A tyrosine sits in a loop of a bacterial DUF4258 domain-containing protein, just after a lysine, an arginine and a proline. Its ring offers a broad packing surface amid charged neighbors, and it lies at the heart of the site approached here by a 112-residue nanobody.

The target sequence is: MARYKFTEYFEKEVLRKRPYIKKEWCIRVLDNPLRSEPQEGNRYRFWGQIEELEGRILRVVTLEDKVTIHNAFPDRGFKP

The starting nanobody, numbered sequentially rather than by an antibody scheme, is: EVQLVESGGGLVQAGGSLRLSCVASGIDVDDDALAWYRQPPGNERDWVATIFGSITVEADSVKGRFTVSRDNAKNTLYLQMNSLEPEDTATYYCWDEWDDIWGQGTLVTVSS

All the structures and outcomes here are computed predictions, and none has been tested experimentally.

At the start, that tyrosine, target Tyr20, is surrounded by binder Ala33 from CDR1, Thr50, Phe52 and Val57 from CDR2, and Glu97 from CDR3. The binder's framework residue Trp47 rests on target Pro19.

Binder Val57 touches target Pro19 and Tyr20, while binder Glu97 forms a salt bridge with target Arg18 and a hydrogen bond with Tyr20. If the design acquires Val57→Thr + Glu97→Asp, which way does binding move? Upward, by prediction, and this becomes the running best. Thr57 keeps target Pro19 and Asp97 keeps the bridge, though both leave Tyr20. Binder Asp32 and Asp99 gain contacts with target Arg76. The shorter acid may let the loops settle better, but neither substitution can be credited alone.

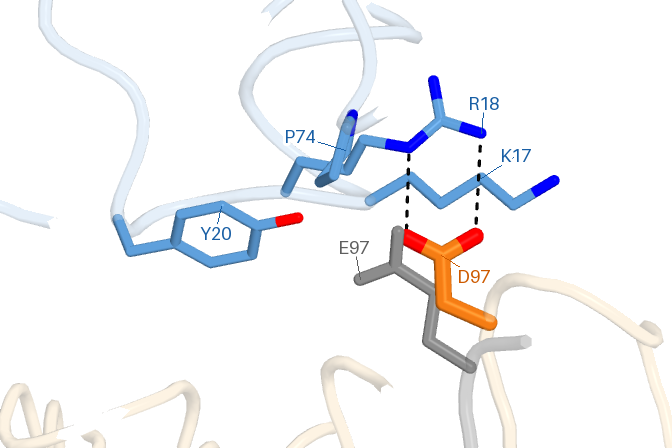
Glu97→Asp, with the old side chain in gray, the new one in orange, and target Lys17, Arg18, Tyr20 and Pro74 in blue. In every panel, a dashed line is a polar contact in that particular model; the text counts only contacts that most of the models share.

Binder Ile55, in CDR2, lies against target Trp25 and Glu52. Does Ile55→Arg make a better, worse or equivalent binder? A worse one, in the model. The arginine finds no steady partner and the pose shifts, suggesting that a flexible charge cannot replace compact nonpolar packing.

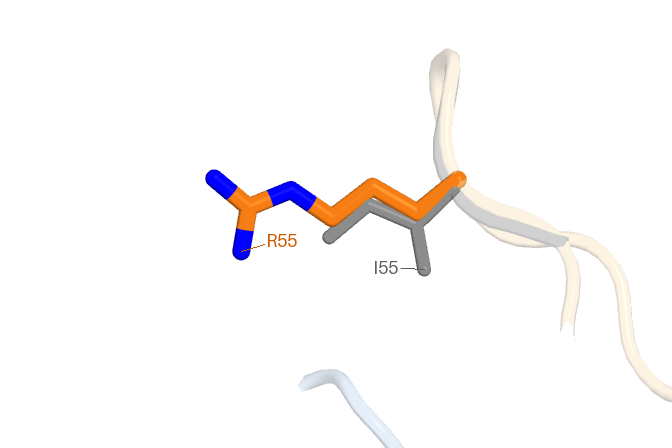
Ile55→Arg, with the old binder laid onto the new pose.

Binder Phe52 spans target Tyr20, Leu53, Arg56 and Pro74. How would Phe52→Ile change the interaction? It is predicted to weaken it. Isoleucine retains target Arg56 and Pro74 but loses Tyr20 and Leu53, probably because it lacks the ring's reach.

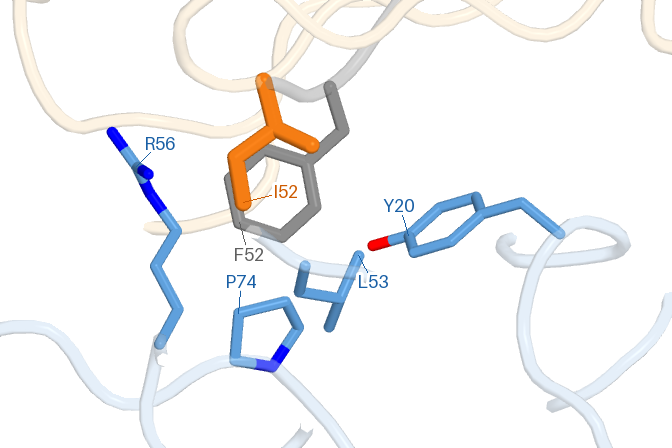
Phe52→Ile among target Tyr20, Leu53, Arg56 and Pro74.

In CDR1, Ile27 and Asp31 only graze target Arg76. True or false: would Ile27→Ser + Asp31→Glu boost affinity? False; predicted affinity goes down. Ser27 has no lasting contact, Glu31 bridges to target Arg56, and binder Ile55 slips off target Trp25. That lost packing may outweigh the added salt bridge.

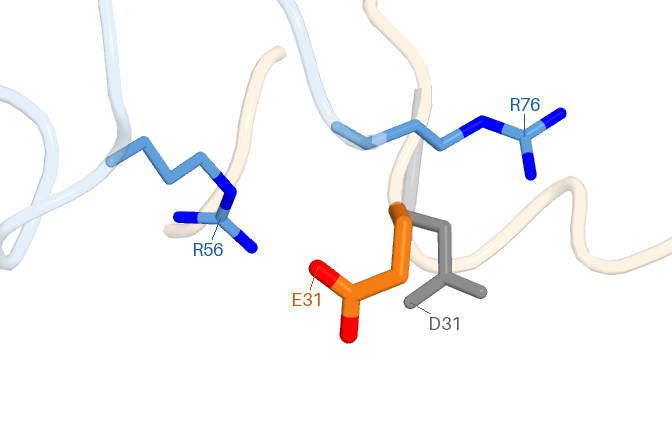
Asp31→Glu with target Arg56 and Arg76.

Binder Asp31 brushes target Arg76, which forms a salt bridge with Asp99 of CDR3. True or false: relative to the running best, would Asp31→Tyr + Asp99→Asn favor binding? False; it is expected to disfavor binding strongly. Neither new residue holds the target, the pose shifts, and binder Asp30, Asp32 and Ile55 lose contacts. Removing both acids may loosen the grip on this arginine-bearing patch.

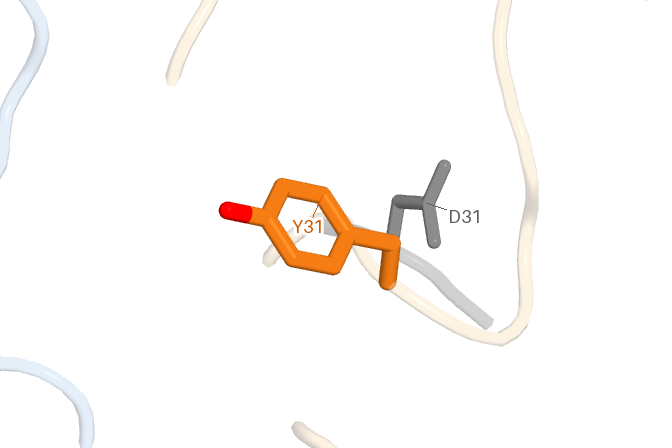
Asp31→Tyr, with the old binder superimposed on the new pose.

The ring of binder Phe52 links target Tyr20 to Leu53, Arg56 and Pro74. If the running best acquires Phe52→Gln, where does binding go? Downward, the model says. Glutamine keeps only target Tyr20, and the nanobody shifts. A polar amide seems a poor stand-in for a broad hydrophobic face.

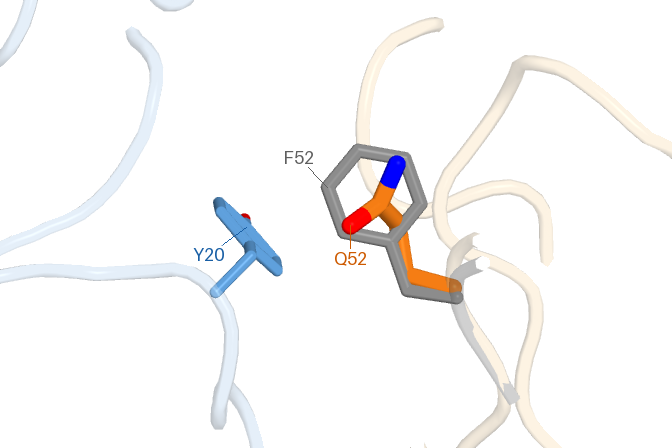
Phe52→Gln beside target Tyr20, with the old binder laid onto the new pose.

Binder Thr50 rests against target Tyr20. Is the Thr50→Leu variant better, worse or equivalent? It is predicted to be far worse. Leucine still touches the tyrosine, while binder Ile55 moves from target Trp25 to Leu53. Extra bulk may displace CDR2, though the contacts do not fully explain so large a drop.

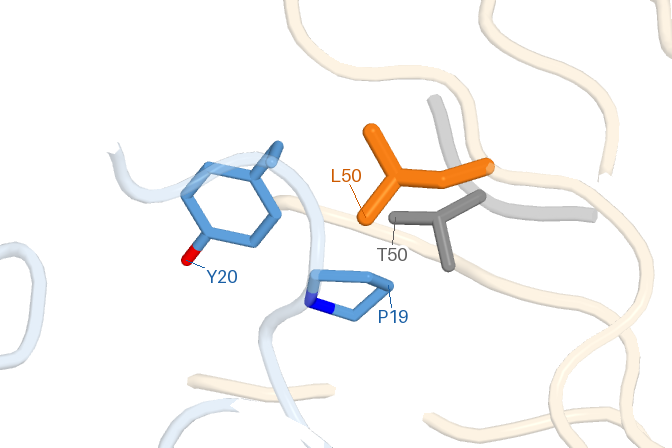
Thr50→Leu near target Pro19 and Tyr20.

With binder Ile55 leaning on target Trp25 and Glu52, what would Ile55→Lys do to the interaction? It would weaken it, according to the model. The nanobody adopts a different pose, with the lysine just skimming target Pro19. As with arginine, the nearby target glutamate apparently does not make this a good home for a positive charge.

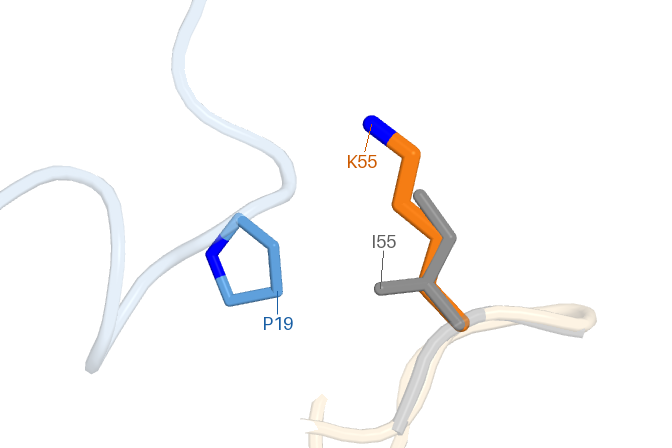
Ile55→Lys and target Pro19, with the old binder overlaid on the new pose.

Ile55→Leu offers an isomer in place of the binder residue touching target Trp25 and Glu52. True or false: would it raise affinity? False; computed affinity falls. Leucine settles on target Leu53 instead, and new hydrogen bonds from binder Ser54 to target Glu54 do not rescue it. Shape seems to matter here as well as hydrophobicity.

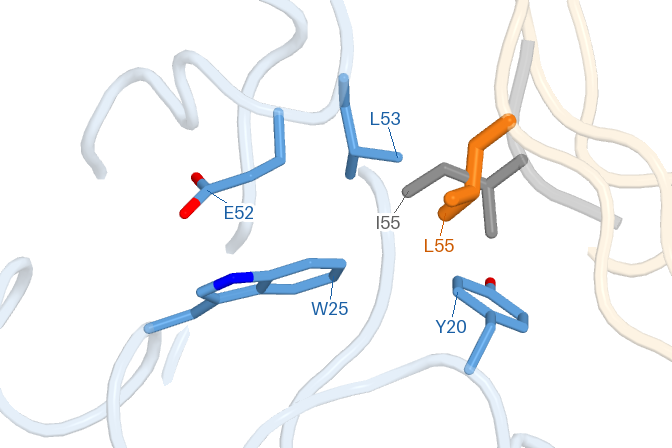
Ile55→Leu among target Tyr20, Trp25, Glu52 and Leu53.

Binder Thr57 sits on target Pro19. True or false: would Thr57→Ala favor binding over the running best? False; it is predicted to disfavor it. Alanine makes no steady contact, probably being too short to reach the proline.

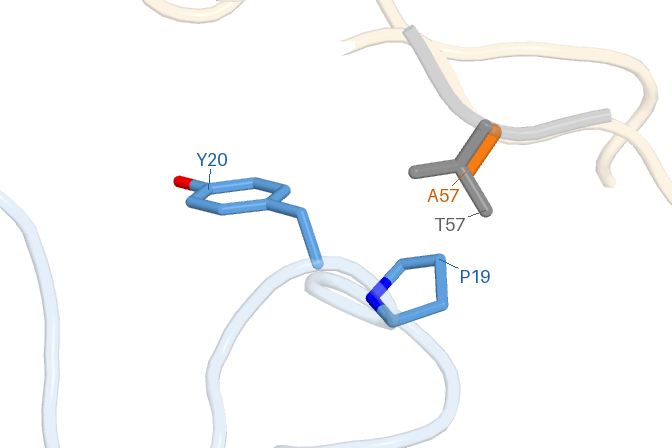
Thr57→Ala beside target Pro19 and Tyr20.

Asp30 in CDR1 holds target Arg56 through a backbone hydrogen bond and a salt bridge. Which direction would binding take with Asp30→Ser? Downward, in the prediction. Serine preserves the backbone bond but not the bridge, which suggests that the charge itself contributes.

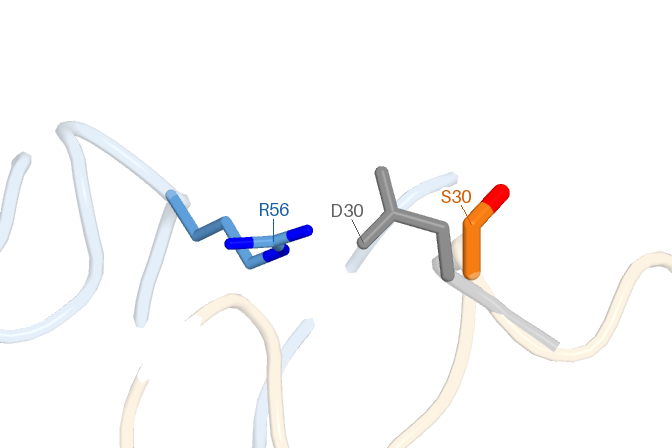
Asp30→Ser next to target Arg56.

Binder Phe52 contacts target Tyr20, Leu53, Arg56 and Pro74, and Trp95 in CDR3 lies on target Lys17. Is Phe52→Gln + Trp95→Tyr better, worse or equivalent? The modelled binder is far worse. Gln52 retains only target Tyr20, Tyr95 has no stable partner, and binder Trp47 leaves target Pro19 as the pose shifts. The drop exceeds that of Phe52→Gln alone, so Trp95 probably helps, at least in this background.

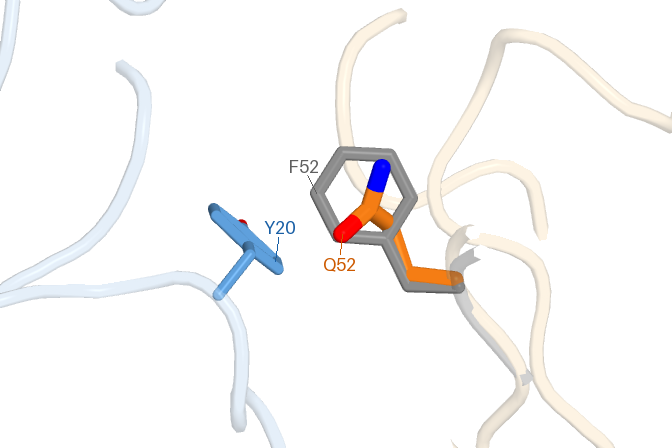
Phe52→Gln and target Tyr20, with the old binder superimposed on the new pose.

Trp98 in CDR3 covers target Asp75 and Arg76. How would Trp98→Gln alter the interaction? The expected effect is to weaken it. Glutamine touches target Pro74 and hydrogen-bonds to the Arg76 backbone, but this seems worth less than a large aromatic surface against the loop.

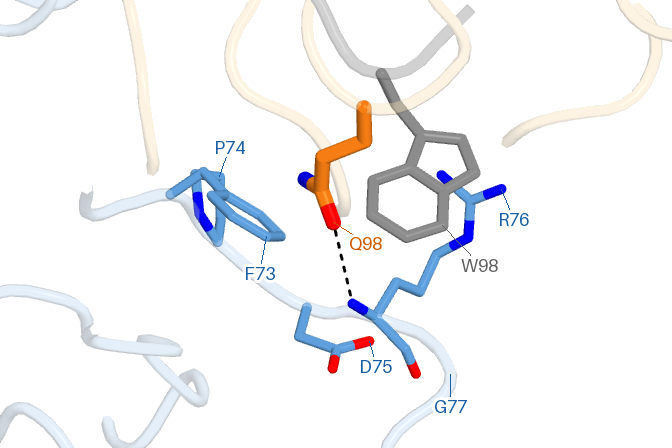
Trp98→Gln alongside target Phe73 through Gly77.

Binder Ile27 lightly touches target Arg76, while binder Asp97 packs and pairs with target Arg18. True or false: would Ile27→Ser + Asp97→Thr increase affinity? False; predicted affinity drops sharply. The model cannot place the nanobody reliably, so there are no new contacts to interpret. Losing the salt bridge is a plausible cause, but it is not isolated here.

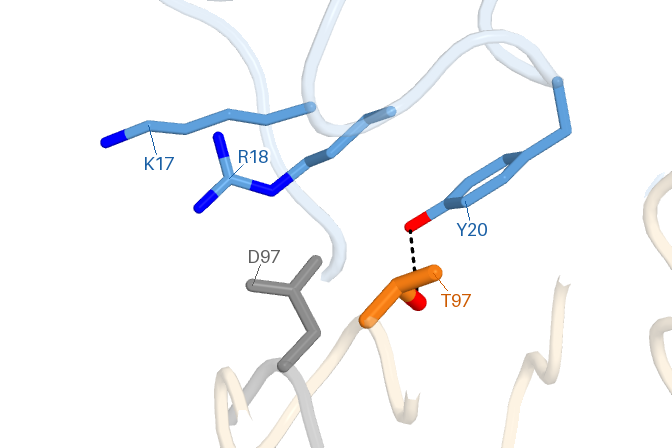
Asp97→Thr with target Lys17, Arg18 and Tyr20.

Target Arg76 has a glancing contact with binder Ile27 and a salt bridge with binder Asp99. True or false: would Ile27→Phe + Asp99→Ser favor binding? False; modelled binding suffers. Neither replacement engages the target steadily, and binder Asp30 loses its backbone bond to target Arg56, which gains a bridge to binder Asp31. A rearranged CDR1 may be responsible.

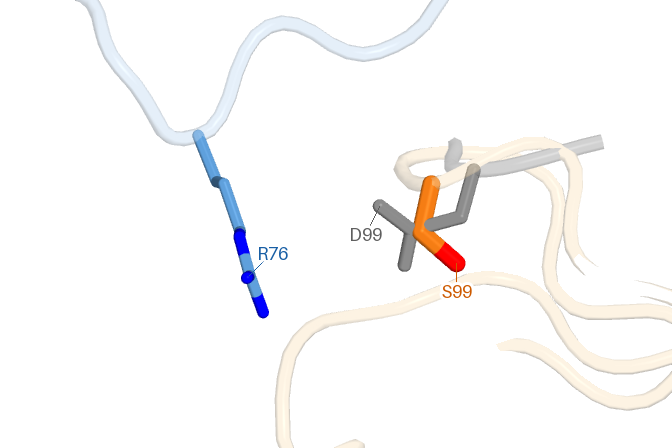
Asp99→Ser near target Arg76.

Suppose the running best acquires Asp99→Gly, replacing the acid paired with target Arg76. Which way does binding move? Probably nowhere; the prediction stays about flat, and the running best keeps Asp99. Glycine has no steady target contact, so this bridge appears dispensable. That hints that the earlier pairs involving Asp99 suffer from more than its lost charge.

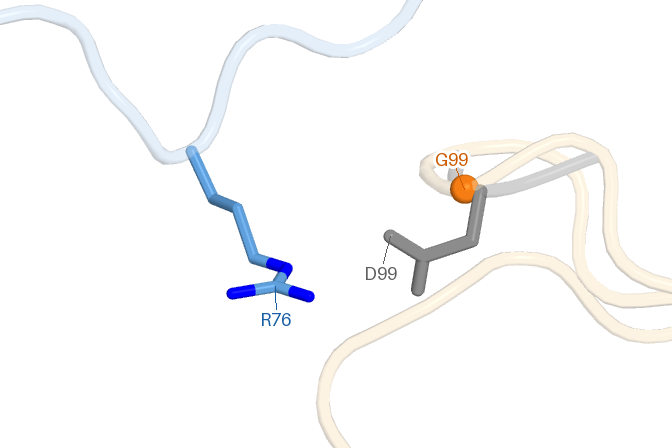
Asp99→Gly near target Arg76.

Binder Ala33 touches target Tyr20, and binder Trp98 lies over target Asp75 and Arg76. Does Ala33→Gly + Trp98→Leu give a better, worse or equivalent binder? A much worse one is predicted, with no trustworthy pose. Trimming two packing surfaces at once may remove too much support, although their shares cannot be separated.

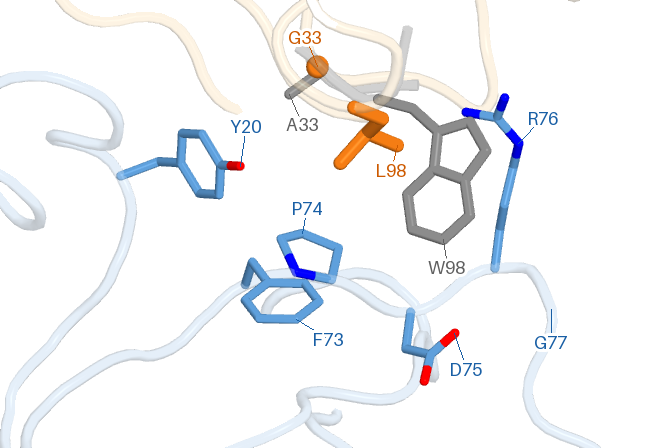
Ala33→Gly + Trp98→Leu with target Tyr20 and Phe73 through Gly77.

Gly53 in CDR2 makes only faint contact with target Glu54 and Arg56. How would Gly53→Ala change the interaction? It is predicted to strengthen it, and this becomes the running best. Alanine packs against target Leu53, Glu54 and Arg56. Its methyl group probably fills a small gap, and may also stiffen the loop.

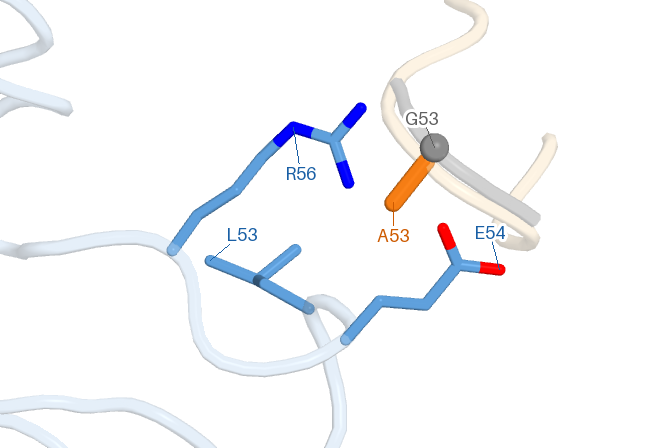
Gly53→Ala beside target Leu53, Glu54 and Arg56.

The best design overall carries Gly53→Ala + Val57→Thr + Glu97→Asp. It is predicted to be far better than the start, with moderate confidence in the modelled interface.

Its sequence is: EVQLVESGGGLVQAGGSLRLSCVASGIDVDDDALAWYRQPPGNERDWVATIFASITTEADSVKGRFTVSRDNAKNTLYLQMNSLEPEDTATYYCWDDWDDIWGQGTLVTVSS

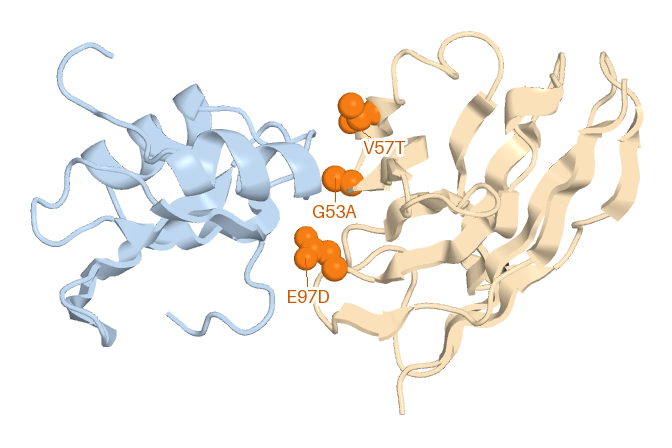
The whole final complex, with the target in pale blue, the binder in pale orange, and side chains that differ from the start as orange spheres.

For this target, the predictions favor a closely fitted core around its Tyr20. On the binder, that means an aromatic ring at position 52 and compact neighbors such as Ala33 and Thr50. Alanine at binder position 53 adds packing, isoleucine at 55 suits target Trp25, and threonine at 57 reaches target Pro19. Binder Trp98 is favored against target Asp75 and Arg76, with less direct evidence for binder Trp95 on target Lys17.

Around that core, the predictions favor acids facing the target's arginines: binder Asp30 for target Arg56 and, judging only from paired substitutions, binder Asp97 for target Arg18. The acid at binder position 99 looks optional. The binder changes to avoid are leucine's bulk at 50, loss of the rings at 52 or 98, a positive charge or altered branching at 55, and a side chain as short as alanine at 57.